Shaping a nanobody against a bacterial nucleoid-associated protein

The target is a nucleoid-associated protein, one of the proteins that accompany the bacterial chromosome. The site combines an exposed strand with neighboring helices, mixing charged and nonpolar side chains. The binder is a nanobody of 126 residues.

Target sequence: MSILDQGKMLLKAKQMQKELKNIEVEAQSGDGSITVVVNGEMHLKELTLDESFLKPENKRQLEKNIQQTISEAMSRAQAITAEKTREIMKGMNLNIPGL

Starting nanobody: QVQLQESGGGLVQAGGSLRLSCAASGSTSGINGMGWYRQAPGKEREFVAGILRVGVRNYADSVKGRFTISRDNAKNTVYLQMNSLKPEDTAVYYCAVDYDKRLTYPSTEEEEYDYWGQGTQVTVSS

Predicted structure:
Amino acid sequence: MSILDQGKMLLKAKQMQKELKNIEVEAQSGDGSITVVVNGEMHLKELTLDESFLKPENKRQLEKNIQQTISEAMSRAQAITAEKTREIMKGMNLNIPGL
Amino acid sequence: QVQLQESGGGLVQAGGSLRLSCAASGSTSGINGMGWYRQAPGKEREFVAGILRVGVRNYADSVKGRFTISRDNAKNTVYLQMNSLKPEDTAVYYCAVDYDKRLTYPSTEEEEYDYWGQGTQVTVSS
Repeated sequence: MSILDQGKMLLKAKQMQKELKNIEVEAQSGDGSITVVVNGEMHLKELTLDESFLKPENKRQLEKNIQQTISEAMSRAQAITAEKTREIMKGMNLNIPGL
Repeated sequence: QVQLQESGGGLVQAGGSLRLSCAASGSTSGINGMGWYRQAPGKEREFVAGILRVGVRNYADSVKGRFTISRDNAKNTVYLQMNSLKPEDTAVYYCAVDYDKRLTYPSTEEEEYDYWGQGTQVTVSS
């Protein structure tokens, strides 16, 4: 791999990081009590709870919904990251086992 | 076929806000991605923001943090809330949708969008 090829890879990685940062994944719990936004860098950007569900008797259900909703958003964000990584590697004509 | 109707454009002072709407009608069940492009005079058309039916959003760097895209799936309508507007945001804004595509995130490539609106003018005065 040449010095020029190494520079192209670094520039592409920086471009991918910017593009992933601009992609946001929203997930919502089935009952609508929880909305979560995660970006393509796996940063949690927003956690919103519906006020009508903020009652002591809902504590355990809200905790479960939060965990499940974050997991869903993260899983979808990971899929997007994998897809964009594969596209970048194809564009750079790199052989990546398993892709 | 799918028809797109944009609304909400106009003249606003720098720092101001506008909210664009685009309602899709016709054979809408196959629509997945909806989004906005813009074209200033003498410039190429550029991606602004997009959103999939399942709530995956993508933004151009130049608008991230100032613009928010949302959609109402029941109404087949996409919205673009534009805050902190700058003279550089002056352009014709086009609504675009993809049809029967299995995108996992809103594409920035024009060729991925099958139907386009006629555009709505946004003018930001200094």

Numbering runs sequentially along each chain, without an antibody scheme. Every structure and change in binding described here is a computer prediction, not a measurement.

The target's strand runs from I23 to E26, with helices supplying N22 and the face from R76 to E87. The nanobody's CDR2 lies along the strand, pairing the backbones of G55, R57 and Y59 with those of target E26, E24 and N22, while CDR3 meets the helical face through T104 and Y105. Each variant is built on and compared with the best design so far, called the incumbent.

The first variant changes G to R at position 55, in CDR2, and predicted affinity increases. Glycine offers only a backbone hydrogen bond to the target's E26. Arginine keeps that bond, lies against the glutamate and forms a salt bridge with it. The gain probably comes from giving an acidic side chain a positive partner without disturbing the backbone pairing. This variant becomes the incumbent.

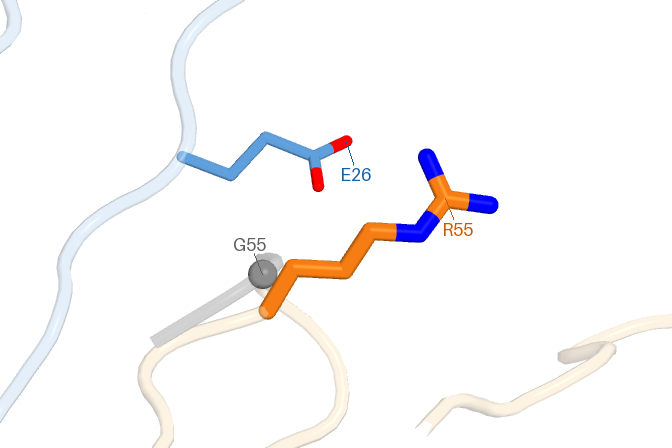
G to R at position 55 beside target E26, with the old side chain gray, the new one orange and target residues blue. These views use one predicted model apiece and draw its polar contacts as dashes; the text counts only contacts that most of the models share.

With N to R at position 58, also in CDR2, predicted binding is essentially unchanged. Both residues rest on the target's I23. Arginine adds a salt bridge to target E19 but also approaches the positive K84, so attraction and repulsion may cancel. N58 stays.

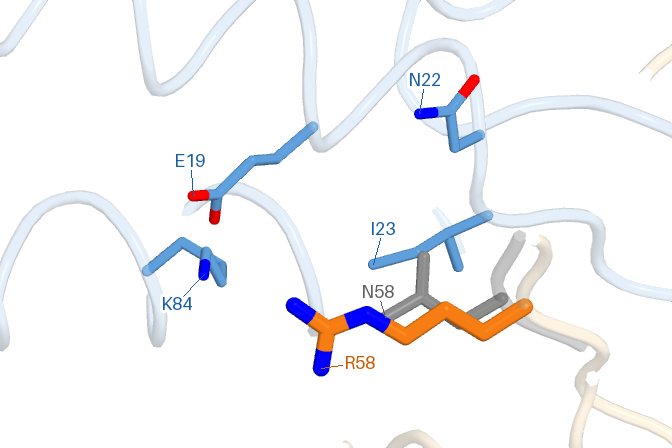
N to R at position 58, with target E19, N22, I23 and K84.

Changing Y to L at position 99, in CDR3, leaves predicted affinity about the same. Neither side chain is in steady contact with the target, which likely explains the indifference. The change is not kept.

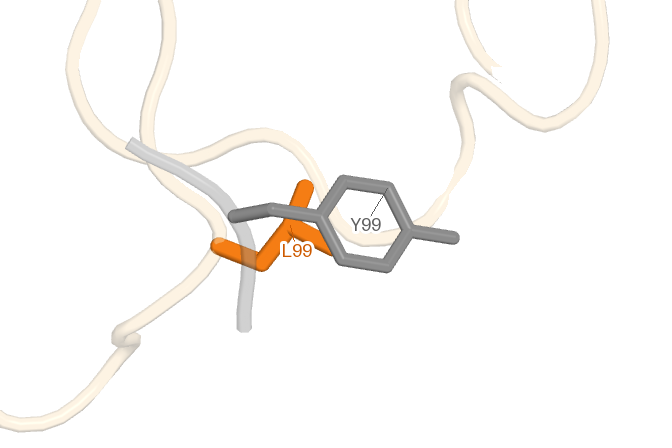
Y to L at position 99, with no target residue near enough to be drawn.

The next variant combines V to Q at position 54, R to F at position 55 and N to I at position 58. The predicted effect is strongly negative. Glutamine loses the backbone hydrogen bond that V54 makes to the target's R76. Phenylalanine lies against target E26 and R76 but cannot form a salt bridge, and isoleucine touches N22 as well as I23. Losing the charge at 55 is a plausible cause, though the changes cannot be separated. All are discarded.

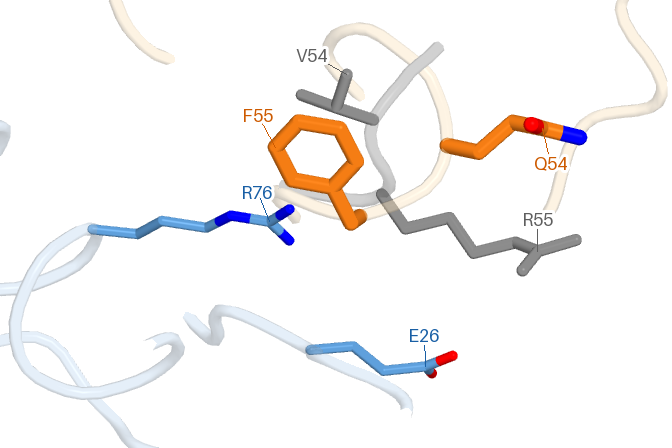
R to F at position 55 and V to Q at position 54, with target E26 and R76.

A change of V to D at position 54 has little predicted effect. A salt bridge to the target's R76 replaces the backbone hydrogen bond, and the nanobody's T104 gains a backbone bond to the same arginine. Meanwhile R55 loses its backbone pairing with target E26. The gains and losses appear to balance, and the incumbent stands.

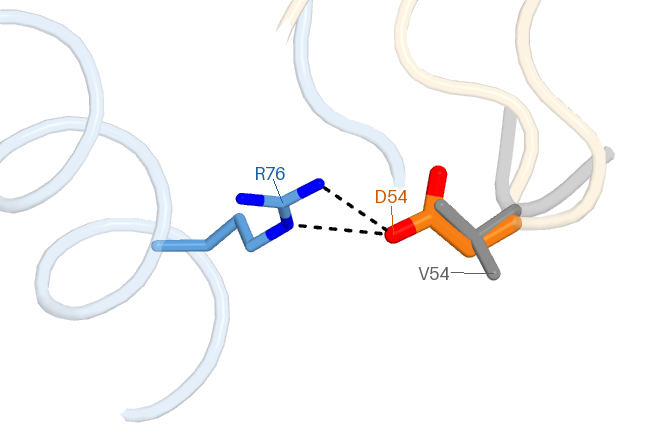
V to D at position 54, with target R76.

V to T at position 56, in CDR2, is expected to help. Valine sits against the target's nonpolar V25 and I80. Threonine has nearly the same shape, but carries a hydroxyl that hydrogen bonds to target R76. That bond seems to outweigh the lost nonpolar contact, even though R55 also gives up its backbone bond to target E26 and T104 no longer presses against E83. T56 is carried forward.

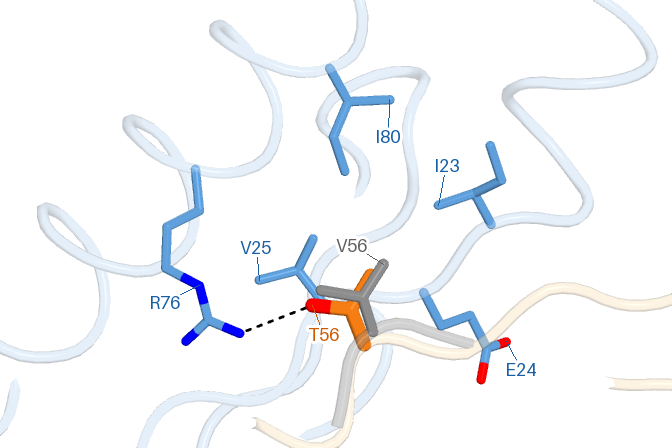
V to T at position 56, with target I23, E24, V25, R76 and I80.

Three changes then arrive together: V to S at position 54, D to S at position 98 and T to I at position 104. Predicted binding is improved. Serine at 54 only grazes the target's E26 and R76, giving up valine's backbone bond, and position 98 has no lasting contact before or after. At 104, a hydrogen bond to target E83 gives way to isoleucine lying across A79, I80 and E83. Covering this partly nonpolar helix surface is an attractive explanation, but no variant isolates it. All three changes enter the incumbent.

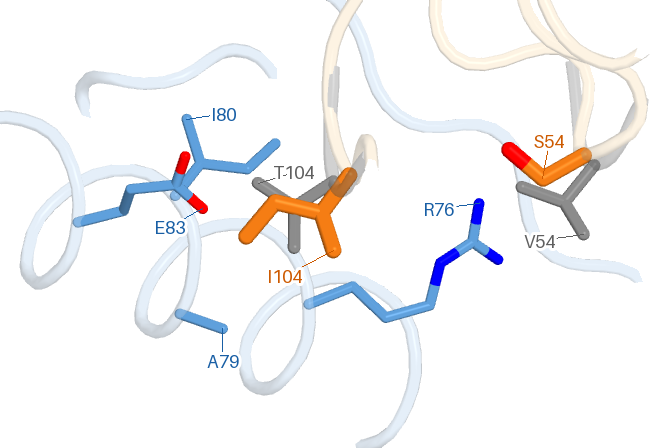
T to I at position 104 and V to S at position 54, with target R76, A79, I80 and E83.

When the change is N to V at position 58, predicted affinity decreases. Valine touches the target's I23 just as asparagine does, so the contacts do not explain the loss. A nonpolar neighbor is evidently no guarantee that a nonpolar replacement will score well. Asparagine is retained.

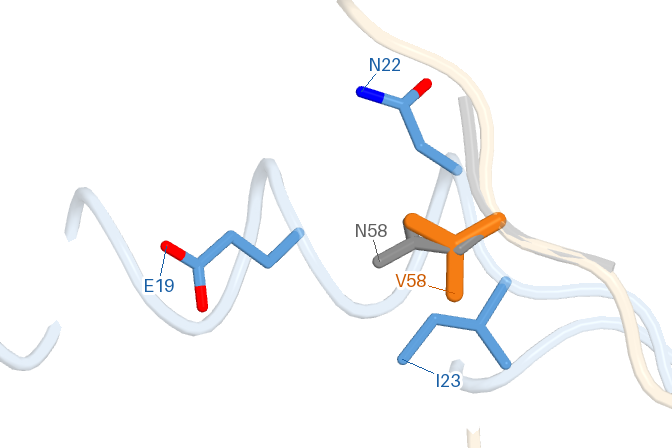
N to V at position 58, with target E19, N22 and I23.

Another variant carries T to V at position 56, I to S at position 104 and E to S at position 111, and predicted binding is greatly reduced. Valine returns to the target's V25 and I80, forfeiting the hydrogen bond to R76. Serine at 104 bonds to target E83 but no longer covers A79 and I80, while position 111 stays clear of the target. Weakening the hold of both loops at once may account for the size of the drop. None of the changes is kept.

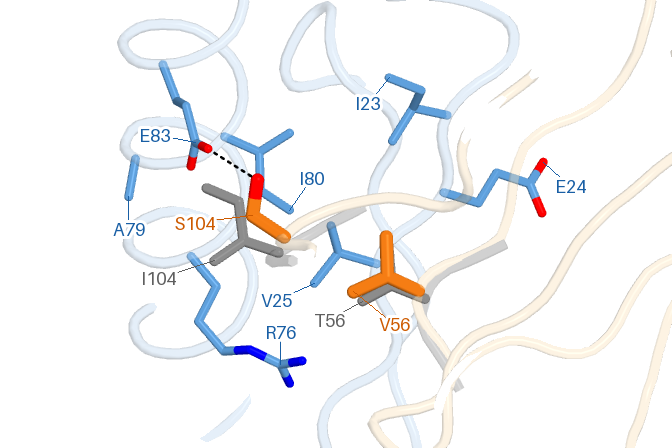
T to V at position 56 and I to S at position 104, with target residues including V25, R76, A79, I80 and E83.

For Y to W at position 59, at the end of CDR2, the predicted effect is neutral. Tryptophan preserves the backbone hydrogen bond to the target's N22 and adds contact with E24. The larger ring seems to be accommodated without contributing much, and tyrosine stays.

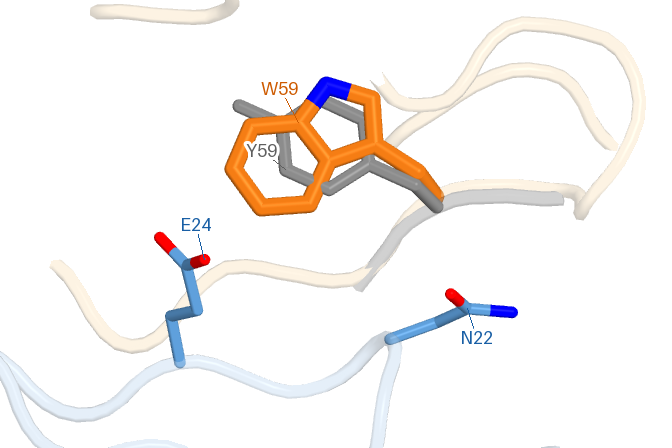
Y to W at position 59, with target N22 and E24.

At the same site, Y to E at position 59 is expected to hurt. The backbone bond to the target's N22 disappears, leaving only a glancing contact. The nanobody's R57 gains a salt bridge to target E24, and its K64 a hydrogen bond to the backbone of N22, but these apparently do not compensate. An aromatic residue may hold the backbone in place better than a negative one beside this acidic strand. The incumbent stands.

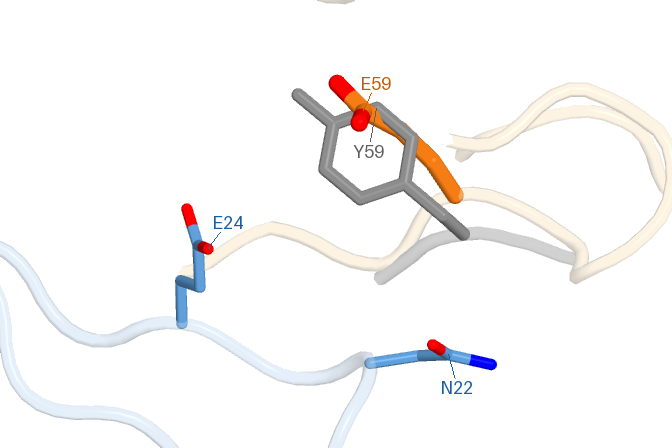
Y to E at position 59, with target N22 and E24.

Combining S to Y at position 54, N to H at position 58 and I to K at position 104 has a negative predicted effect. Tyrosine restores a backbone bond to the target's R76, and histidine touches N22 as well as I23. Lysine reaches only A79, losing isoleucine's contact with I80 and E83, and the neighboring nanobody residue Y105 shifts its hydrogen bond from target E87 to K84. Poorer coverage of the helix could be responsible, though the blame cannot be assigned. The variant is set aside.

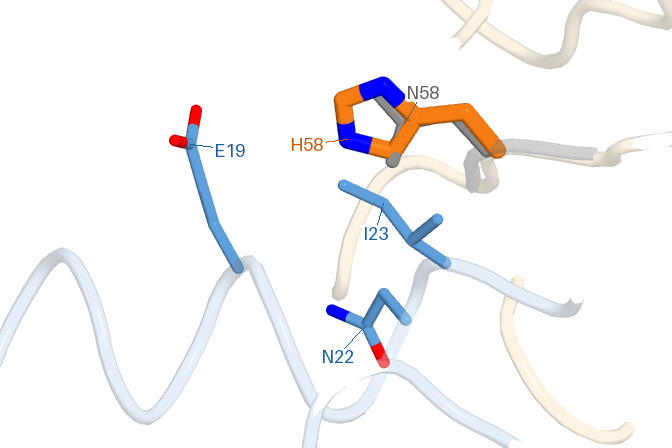
N to H at position 58, with target E19, N22 and I23.

With T to W at position 56, Y to L at position 59 and Y to H at position 105, predicted affinity decreases sharply. In the incumbent, T56 bonds to the target's R76, Y59 pairs with N22, and Y105 lies on I23, I80 and K84 while hydrogen bonding to E87. The variant cannot be placed reliably on the target, so its contacts are unknown. Tryptophan may be too bulky at 56, or histidine too small to replace Y105. The changes are dropped.

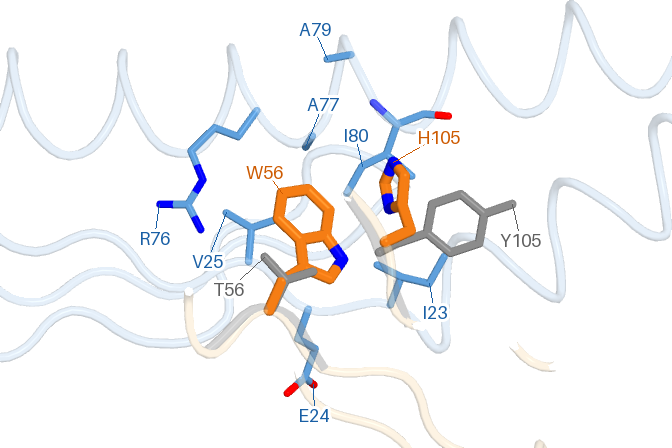
T to W at position 56 and Y to H at position 105, laid onto the earlier design's pose, with target residues including I23, V25, R76 and I80.

The combination of S to T at position 54, R to F at position 57 and N to Y at position 58 is expected to hurt badly. Threonine makes a backbone bond to the target's R76, tyrosine spreads over E19, N22 and I23, and the nanobody's R55 recovers its backbone bond to E26. Phenylalanine keeps the pairing with target E24 and touches E24 and V37, but the salt bridge from R57 to E26 is gone. The added contacts may be a poor exchange for that charge pair. Nothing is carried forward.

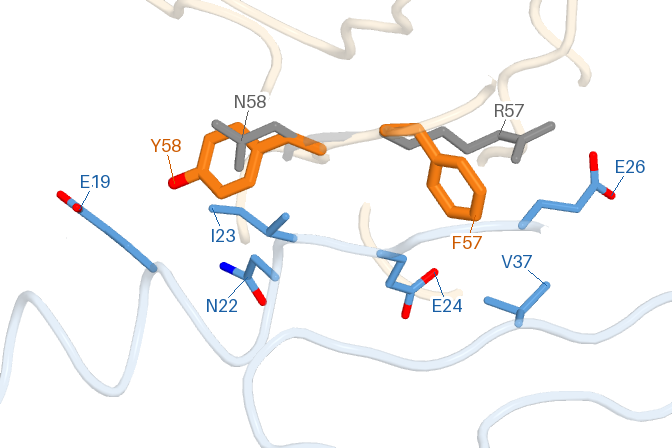
R to F at position 57 and N to Y at position 58, with target E19, N22, I23, E24, E26 and V37.

Made alone, R to Y at position 57 reduces predicted binding. Tyrosine maintains the backbone bond to the target's E24 and rests against that residue, but it too lacks the salt bridge to E26. This single change supports the inference that the positive charge matters here, and R57 stays.

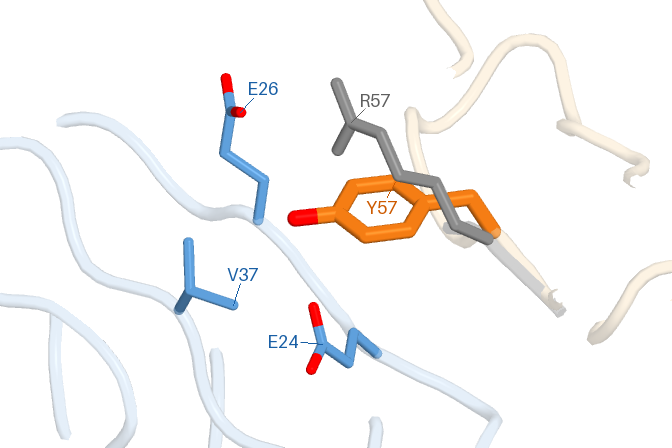
R to Y at position 57, with target E24, E26 and V37.

A further variant brings T to M at position 56, R to Q at position 57 and Y to K at position 59. The predicted effect is heavily negative, and no dependable binding arrangement emerges. Methionine lacks the hydroxyl that bonds to the target's R76, glutamine lacks the charge that pairs with E26, and lysine removes the ring near N22. Any of these could contribute. The incumbent is retained.

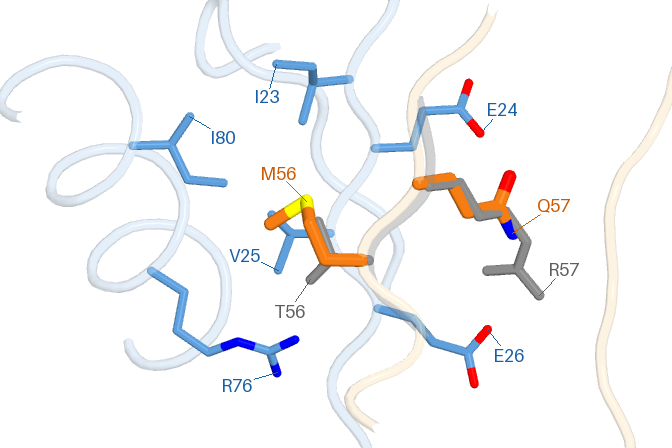
T to M at position 56 and R to Q at position 57, laid onto the earlier design's pose, with target residues including E24, V25, E26 and R76.

After I to L at position 104, predicted affinity is much the same. Leucine covers the target's A79, I80 and E83 as isoleucine does, suggesting that size and nonpolar character matter more here than the pattern of branching. Isoleucine stays.

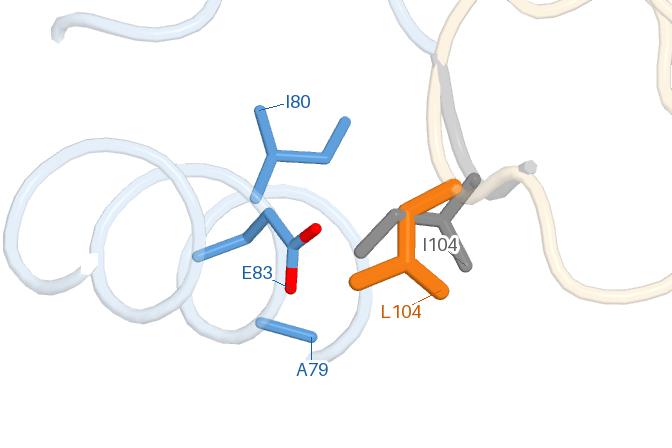
I to L at position 104, with target A79, I80 and E83.

With T to V at position 56 as the only change, predicted binding is reduced. Valine regains contact with the target's V25 and I80 and loses the hydrogen bond to R76. This mirrors the earlier change in the opposite direction and, since the two side chains are so alike in shape, points to the hydroxyl as the useful feature. T56 is kept.

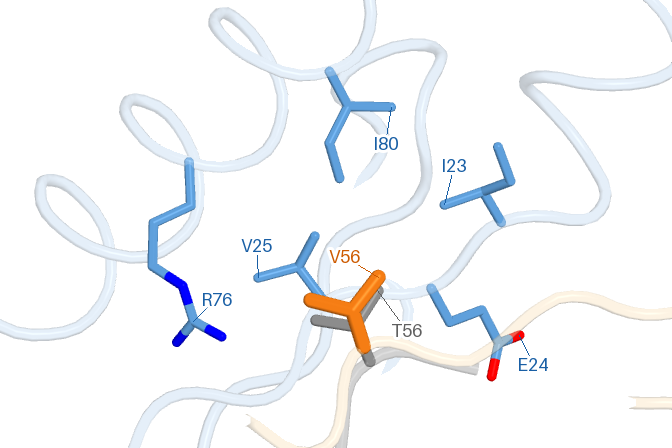
T to V at position 56, with target I23, E24, V25, R76 and I80.

The best design overall differs from the start by S54, R55, T56, S98 and I104. Its predicted binding is greatly improved, and its interface is modelled with confidence.

Final nanobody: QVQLQESGGGLVQAGGSLRLSCAASGSTSGINGMGWYRQAPGKEREFVAGILRSRTRNYADSVKGRFTISRDNAKNTVYLQMNSLKPEDTAVYYCAVSYDKRLIYPSTEEEEYDYWGQGTQVTVSS

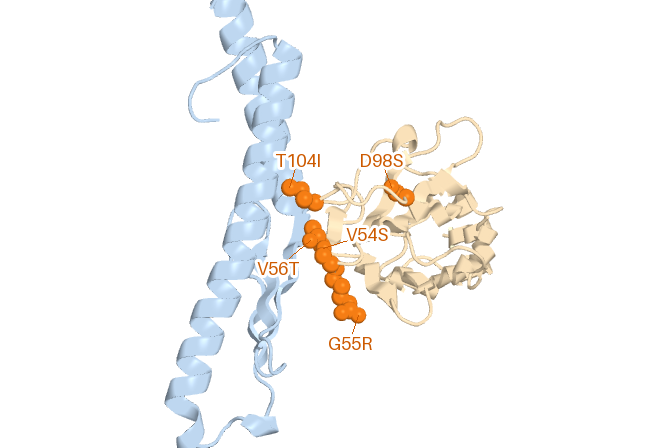
The final complex, with the target pale blue, the nanobody pale orange and the side chains that differ from the start as orange spheres.

Against this target, the predictions favor a CDR2 that pairs its backbone with E24 and N22 and meets the acidic strand with positive side chains. In the final model, the nanobody's R57 forms a salt bridge with target E26, R55 lies against the same glutamate, and framework K64 pairs with E24. Position 56 is best served by threonine, whose hydroxyl reaches target R76. Position 58 does as well with asparagine as with arginine, and position 59 accepts tyrosine or tryptophan.

On the helical face, the predictions favor isoleucine or leucine at nanobody position 104, over target A79, I80 and E83. Every incumbent also keeps Y105, which spans target I23 and I80 and bonds to E87, although it is never changed alone. The changes to avoid, on these predictions, are an aromatic in place of R57, valine at 56 or 58, glutamate at 59, and replacing several of the CDR2 contact residues at once.